The target is a HicB family antitoxin from Erysipelotrichaceae, part of a type II toxin-antitoxin system; the sequence may cover only one domain.

Target sequence: MNQELNYYMNLSYRMEIVEDKDEGGYVLSYPDLPGCLTCSDSLDDLLELAKDAKETWISGMLEDGKEIPLPSDLRSYLGQFK

The binding site combines a helical face running from L49 to D64, strands bearing V18, V27, L37, T38 and C39, and loop residues including P34, G35 and K66. A 76-residue minibinder meets it mainly through its second and third helices.

Starting design: SARMKVKAVLQNAANLSGDEVMQQLYEIFSEELGLPLLKIAKISDEARELFKAVKKGKITREETEAKIEEIMAMIN

Structure prediction before any mutation:
């Protein structure tokens, strides 16, 4: 893993998990990384799958020299609940 | 059509970066096709695996076309 990829992989990107009660399973997405999502029937596997999806997404941006979105401020997130 | 846009993205995967493929597919699935989130995620997982195989050069043209057709079938 190159140093630049490792830097972004260690930033605190917010994760959202949505359970599908009708079909079963869970979807994990990164709101700050559009199109970066995965799913599993089991929560046990979900974080590992999320890591793979995130690596592929961020590697693509770095490959093209694109500006990678930084994680949203936690304060802004909490403000949405107040 | 939205189906043809999906197929075009997948057929062009060798010329796109991983973020481009995933963002373009998500946009079509959610905005044009209105697919349920779980279905979007399942198809997205398959597309990501195809993309990685194409970039590694470990998949033939015939295998790529077959996988694209499998992904297209998941949309229905």
């Amino acid at each position: 893993m190159n140093q630049e990829l490792n830097y972004y992989m260690n930033l605190s990107y917010r994760m959202e998990i949505v359970e599908d009660k009708d079909e079963g399973g869970y979807v994990l997405s990164y709101p700050d990384l559009p199109g970066c999502l995965t799913c599993s029937d089991s929560l046990d596997d979900l974080l590992e799958l999320a890591k793979d999806a995130k690596e592929t997404w961020i590697s693509g941006m770095l490959e093209d020299g694109k500006e990678i979105p930084l994680p949203s401020d936690l304060r802004s997130y909490l403000g949405q609940f107040k | 059509s939205a189906r043809m846009k999906v197929k075009a993205v997948l057929q062009n995967a060798a010329n796109l970066s991983g973020d481009e493929v995933m963002q373009q597919l998500y946009e079509i699935f959610s905005e044009e096709l209105g697919l349920p989130l779980l279905k979007i995620a399942k198809i997205s997982d398959e597309a990501r695996e195809l993309f990685k195989a194409v970039k590694k050069g470990k998949i033939t043209r015939e295998e790529t076309e077959a996988k694209i057709e499998e992904i297209m079938a998941m949309i229905n």

All structures and outcomes here are computer predictions, untested by experiment. Each trial mutates the working design, the best binder so far, and is compared with it.

## Trial 1: positions 22 and 44

Would M to S at position 22 and S to I at position 44 be expected to raise or lower binding?

Result: Raise it, most likely, and both mutations enter the working design. In helix 3, binder S44 only grazes the target, whereas I44 rests against target L37, plausibly a better hydrophobic match. Position 22, in helix 2, makes only light contact before and after. Neither mutation is tested alone.

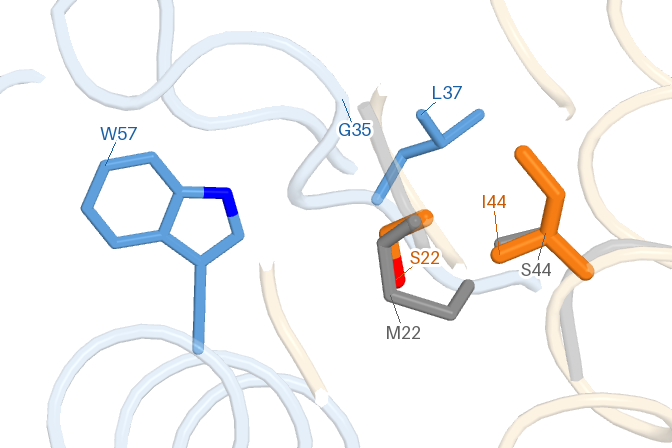
S to I at position 44 and M to S at position 22 near target G35, L37 and W57, with old side chains gray, new ones orange and target residues blue. Here and below, any dashes link polar atoms that lie close in one sampled model; some don't hold up in repeat predictions, and the text doesn't count them.

## Trial 2: positions 17, 38 and 49

Do S to L at position 17, L to M at position 38 and E to D at position 49 reduce predicted affinity?

Result: Yes, predicted affinity falls. In the binder's loop, L17 loses serine's hydrogen bond to target D64. That may outweigh M38 reaching more of the target's strand and D49 withdrawing from the like charge of target D52.

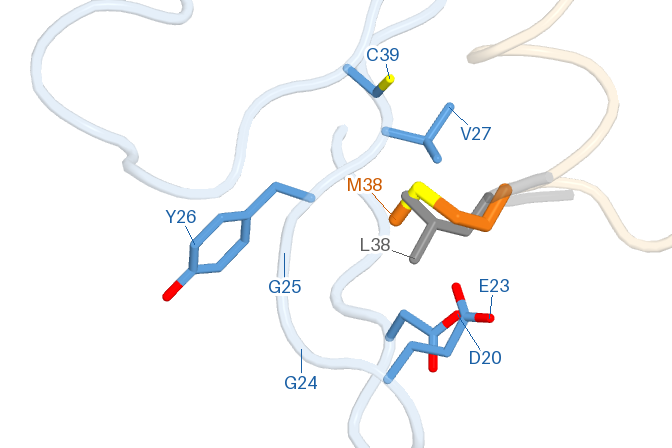
L to M at position 38, with target D20, V27 and C39.

## Trial 3: positions 17 and 45

Do S to A at position 17 and D to N at position 45 make this a better binder?

Result: No, a worse one in the model. Binder A17 cannot hydrogen-bond to target D64. N45 keeps the bond to target T38 but loses the one to the C39 backbone, for which aspartate may be the better acceptor. Either loss could be responsible.

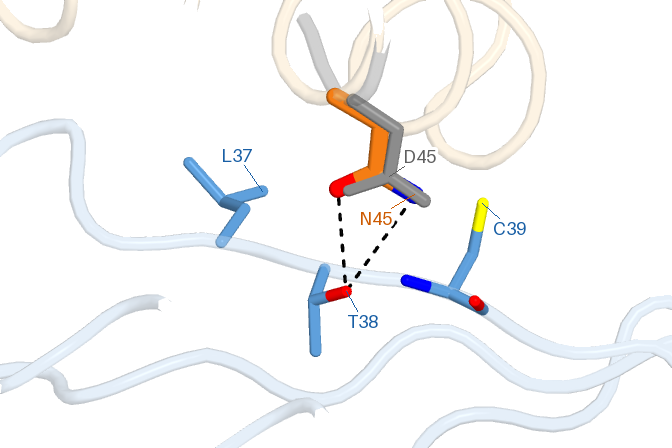
D to N at position 45, with target L37, T38 and C39.

## Trial 4: positions 17 and 19

What do S to P at position 17 and D to S at position 19 mean for target engagement?

Result: Probably stronger engagement, so both are kept. Binder D19 has a salt bridge to target K66 but sits near the negative D64. S19 gives up the bridge and hydrogen-bonds to D64 instead. Turning repulsion into bonding may compensate for P17 losing contact.

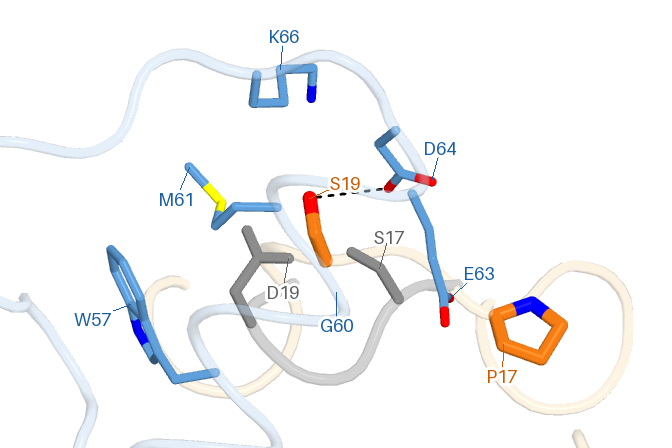
D to S at position 19 and S to P at position 17, with target G60, M61, D64 and K66.

## Trial 5: positions 40 and 41

Would I to V at position 40 and A to I at position 41 make the binder better?

Result: Probably not; it looks far worse, and the binder can no longer be placed reliably. Binder I40 only brushes the target, but A41 nestles against target V27, L37 and C39. A branched side chain may not fit there.

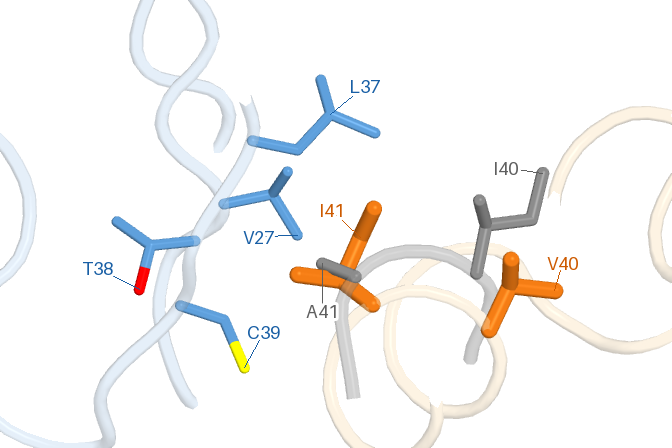
A to I at position 41 and I to V at position 40, with target V27, L37 and C39.

## Trial 6: positions 19 and 42

Are S to Q at position 19 and K to W at position 42 predicted to raise or lower binding?

Result: Lower it sharply, most likely. Binder Q19 still touches target D64 but loses serine's hydrogen bonds and its contact with G60 and M61. W42 hardly reaches target C39, which lysine lies against. Contacts also vanish at binder positions 20, 44 and 48, suggesting a wider disturbance.

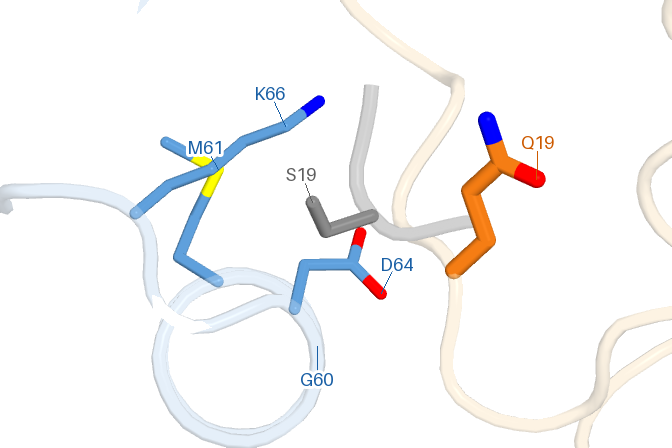
S to Q at position 19, with target G60, M61 and D64.

## Trial 7: positions 20, 23 and 26

Do E to K at position 20, Q to K at position 23 and Y to F at position 26 reduce modelled affinity?

Result: Yes, in the prediction they do. Binder E20's salt bridge with target K66 becomes a meeting of positive charges, a plausible cost. K23 still touches target P34, while F26 keeps target L37 but loses G35.

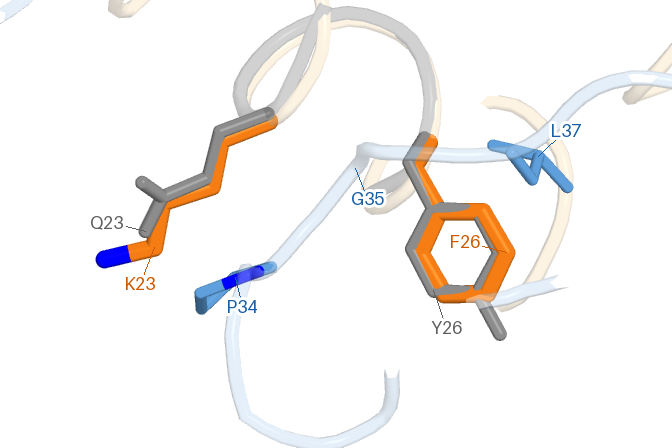
Y to F at position 26 and Q to K at position 23, with target P34, G35 and L37.

## Trial 8: positions 18, 19 and 23

Do G to Y at position 18, S to Y at position 19 and Q to E at position 23 make a better binder?

Result: Yes, the model favors them, and all three carry forward. Binder Y18 reaches target T56 and W57, which glycine does not. Y19 adds W57 to serine's contacts and still hydrogen-bonds to D64, while E23 stays on target P34. Broader aromatic coverage of the target helix may outweigh losing binder E20's salt bridge.

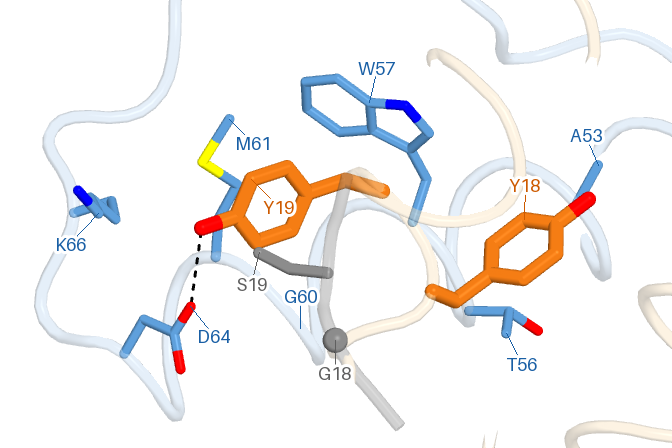
S to Y at position 19 and G to Y at position 18, with target T56, W57, G60, M61 and D64.

## Trial 9: position 24

How would Q to E at position 24 affect target engagement?

Result: Probably no change, and the working design keeps Q24. Neither side chain at this helix 2 position makes lasting contact with the target, so the added charge seems to matter little.

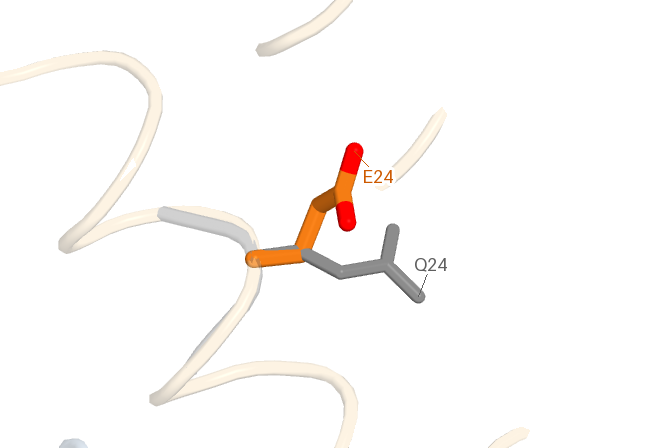
Q to E at position 24, with no target residue close enough to draw.

## Trial 10: positions 44 and 52

Would I to E at position 44 and K to V at position 52 improve the binder?

Result: Probably not; it looks much worse. Binder E44 gives up the hydrophobic contact with target L37, and V52 cannot replace lysine's salt bridge to target D52. Binder R48 loses its bridge to D52 as well, so the damage may have several sources.

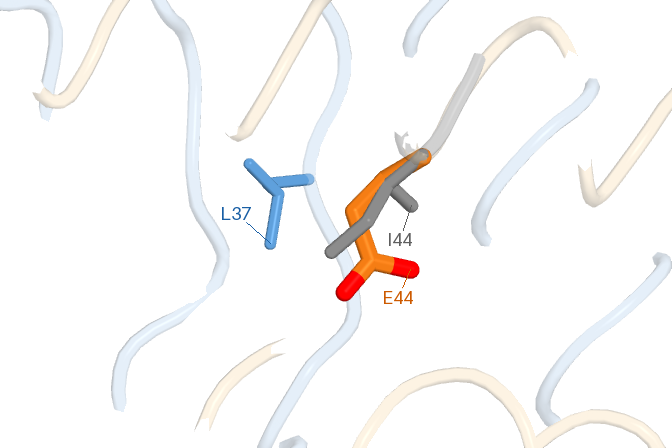
I to E at position 44, with target L37.

## Trial 11: position 19

Is Y to F at position 19 expected to raise or lower binding?

Result: Lower it, by the prediction. Binder F19 still covers target W57, G60 and M61, but the hydrogen bond to D64 is gone. Since only a hydroxyl is removed, that bond appears to add something beyond the ring's packing.

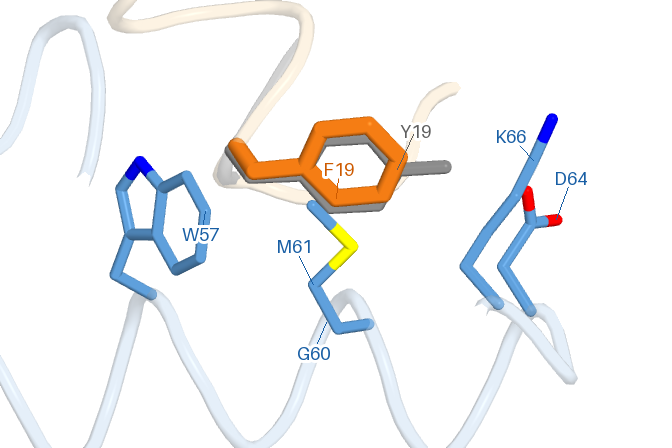
Y to F at position 19, with target W57, G60, M61, D64 and K66.

## Trial 12: positions 38 and 51

Are L to Y at position 38 and F to S at position 51 predicted to reduce affinity?

Result: Yes, computed affinity drops steeply. Binder Y38 keeps leucine's contacts and gains a hydrogen bond to target D41, but S51 loses phenylalanine's contact with target T56, and binder P17 pulls away from the target. Losing the ring at 51 or adding bulk at 38 may shift the binder.

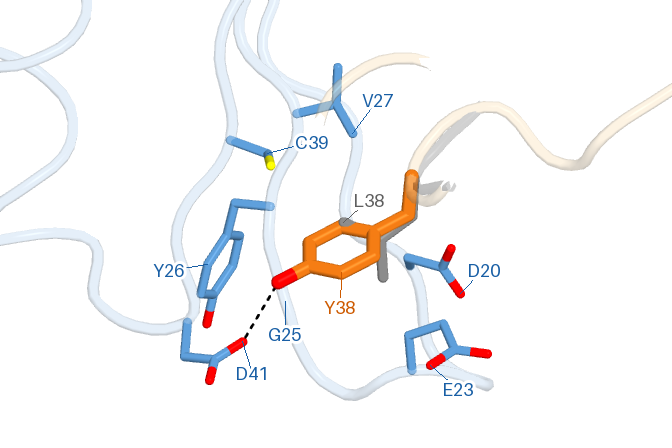
L to Y at position 38, with target D20, V27, C39 and D41.

## Trial 13: positions 26 and 42

Do Y to A at position 26 and K to R at position 42 give a better binder?

Result: No, a worse one is predicted. Binder R42 stays against target C39 and adds a salt bridge to D41, but A26 is too short to reach target L37. The lost packing may be worth more than the new charge pair.

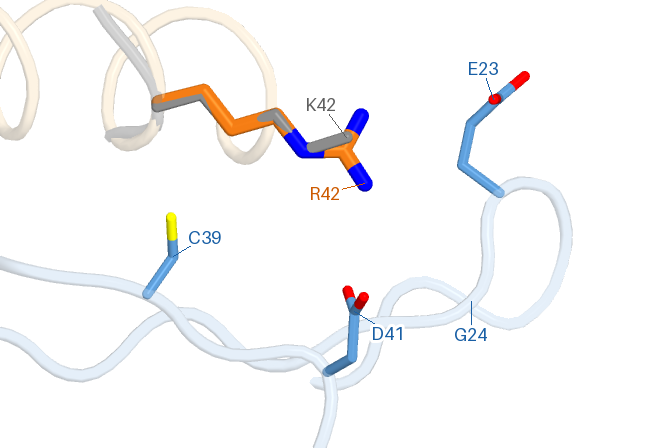
K to R at position 42, with target C39 and D41.

## Trial 14: position 19

What follows from Y to V at position 19 for target engagement?

Result: Probably much weaker engagement. Binder V19 touches target W57 and M61 but loses G60 and D64. Hydrophobicity alone seems insufficient: phenylalanine, which keeps the ring, costs less, and tyrosine offers both ring and hydrogen bond.

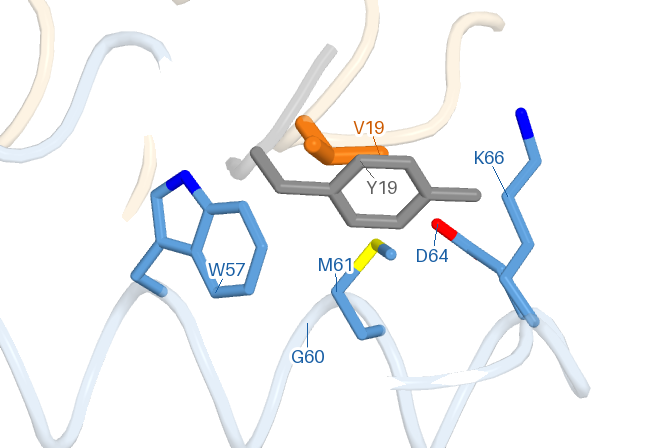
Y to V at position 19, with target W57, G60, M61 and D64.

## Trial 15: position 48

Would R to W at position 48 make the binder better?

Result: Probably not; it looks far worse. Binder R48 hydrogen-bonds to target T38, forms a salt bridge with D52 and lies along A53 and T56. Tryptophan retains only T56. The spot appears to suit a long, flexible, positive side chain that can bridge strand and helix.

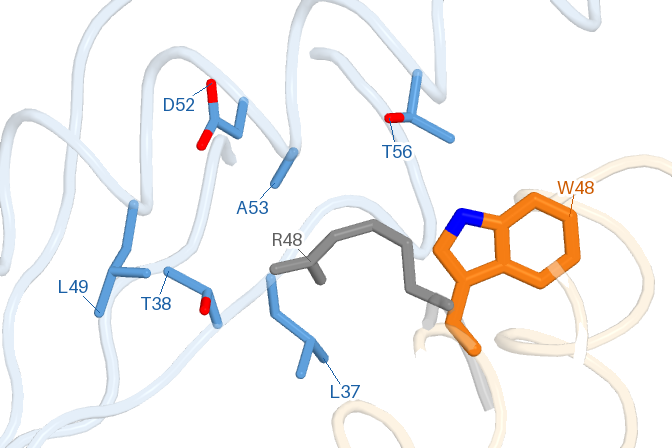
R to W at position 48, with target T38, D52, A53 and T56.

## Trial 16: positions 37 and 45

Would L to V at position 37 and D to Q at position 45 be expected to raise or lower binding?

Result: Lower it, most likely. The shorter binder V37 keeps target V27 but misses V18. Q45 still hydrogen-bonds to target T38 but, like asparagine earlier, loses the C39 backbone. Either may loosen the hold on the strands.

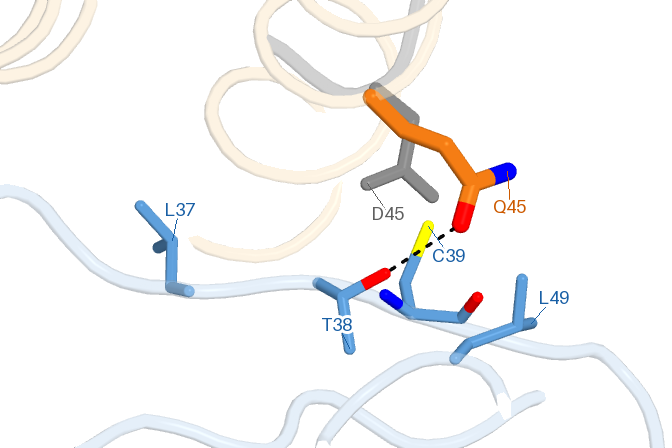
D to Q at position 45, with target T38 and C39.

## Trial 17: positions 41 and 45

Do A to F at position 41 and D to Y at position 45 reduce computed affinity?

Result: Yes, predicted affinity falls greatly, and the model finds no dependable arrangement for the complex. Binder A41 and D45 both sit close against the target strand carrying L37, T38 and C39. Large rings probably crowd it, and aspartate's hydrogen bonds would be forfeited.

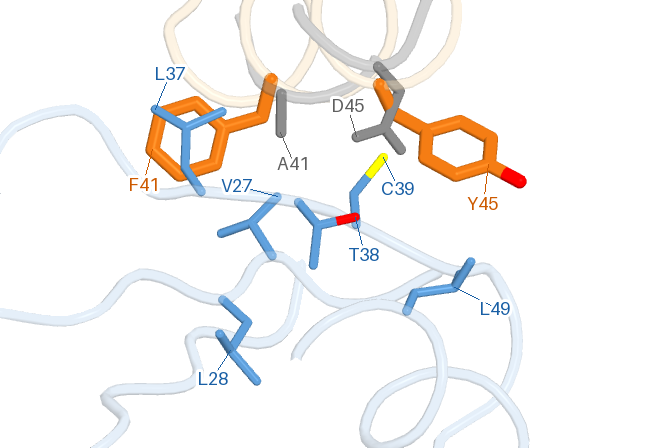
A to F at position 41 and D to Y at position 45, with target V27, L37, T38 and C39.

## Trial 18: position 17

Does P to G at position 17 make this a better binder?

Result: Yes, in the model it does, and G17 joins the working design. Proline rests on target G60 and D64, whereas glycine only skims D64; elsewhere, binder S22 settles against target G35. These contacts do not clearly explain the gain, though a more flexible loop might let helix 2 seat better.

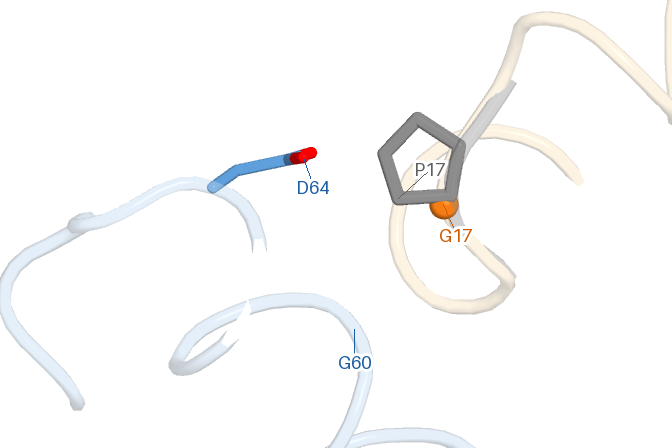
P to G at position 17, with target G60 and D64.

## Trial 19: positions 48 and 52

What do R to V at position 48 and K to R at position 52 mean for target engagement?

Result: Probably far weaker engagement, with the binder's placement left uncertain. Both original residues form salt bridges with target D52. Binder R52 keeps its charge, but V48 has neither charge nor reach, making it the likelier cause given the tryptophan result.

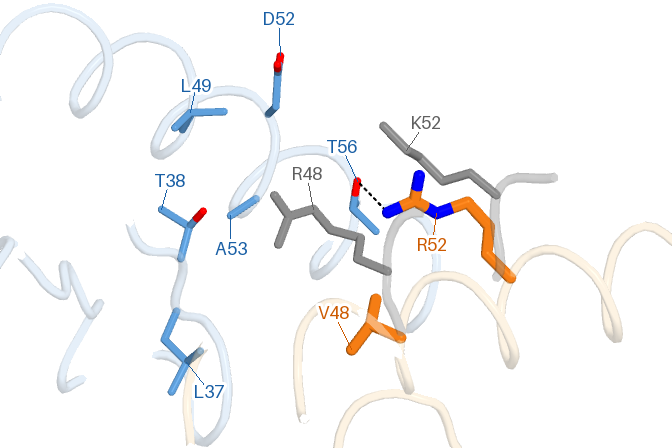
R to V at position 48 and K to R at position 52, with target D52, A53 and T56.

## What the target wants

The best design comes from trial 18 and combines the mutations kept in trials 1, 4, 8 and 18. It is predicted to bind far better than the start, with a confidently modelled interface.

Final design: SARMKVKAVLQNAANLGYYEVSEQLYEIFSEELGLPLLKIAKIIDEARELFKAVKKGKITREETEAKIEEIMAMIN

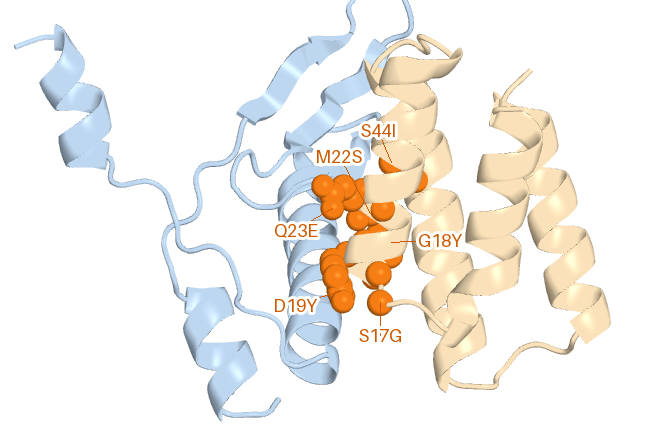
The whole final complex, with the target pale blue, the binder pale orange and side chains that differ from the start as orange spheres.

Along the target helix, the predictions favor tyrosine at binder position 19, covering W57, G60 and M61 while hydrogen-bonding to D64, and arginine at 48, pairing with D52. Glycine is preferred to proline at loop position 17. Single mutations support all three choices.

The remaining preferences come from combined mutations and are less certain. Binder Y18 and F51 supply rings beside target T56, and binder K52 adds positive charge at target D52. Against the target's strands, the predictions favor leucines at binder positions 37 and 38, a small alanine at 41, and aspartate at 45 to bond with target T38 and C39. Binder Y26 and I44 give target L37 hydrophobic cover.

The predictions argue against bulk at binder positions 41 and 45, removing the charge at 48, dropping the hydroxyl at 19, and trading established packing for a new polar contact at the edge of the site.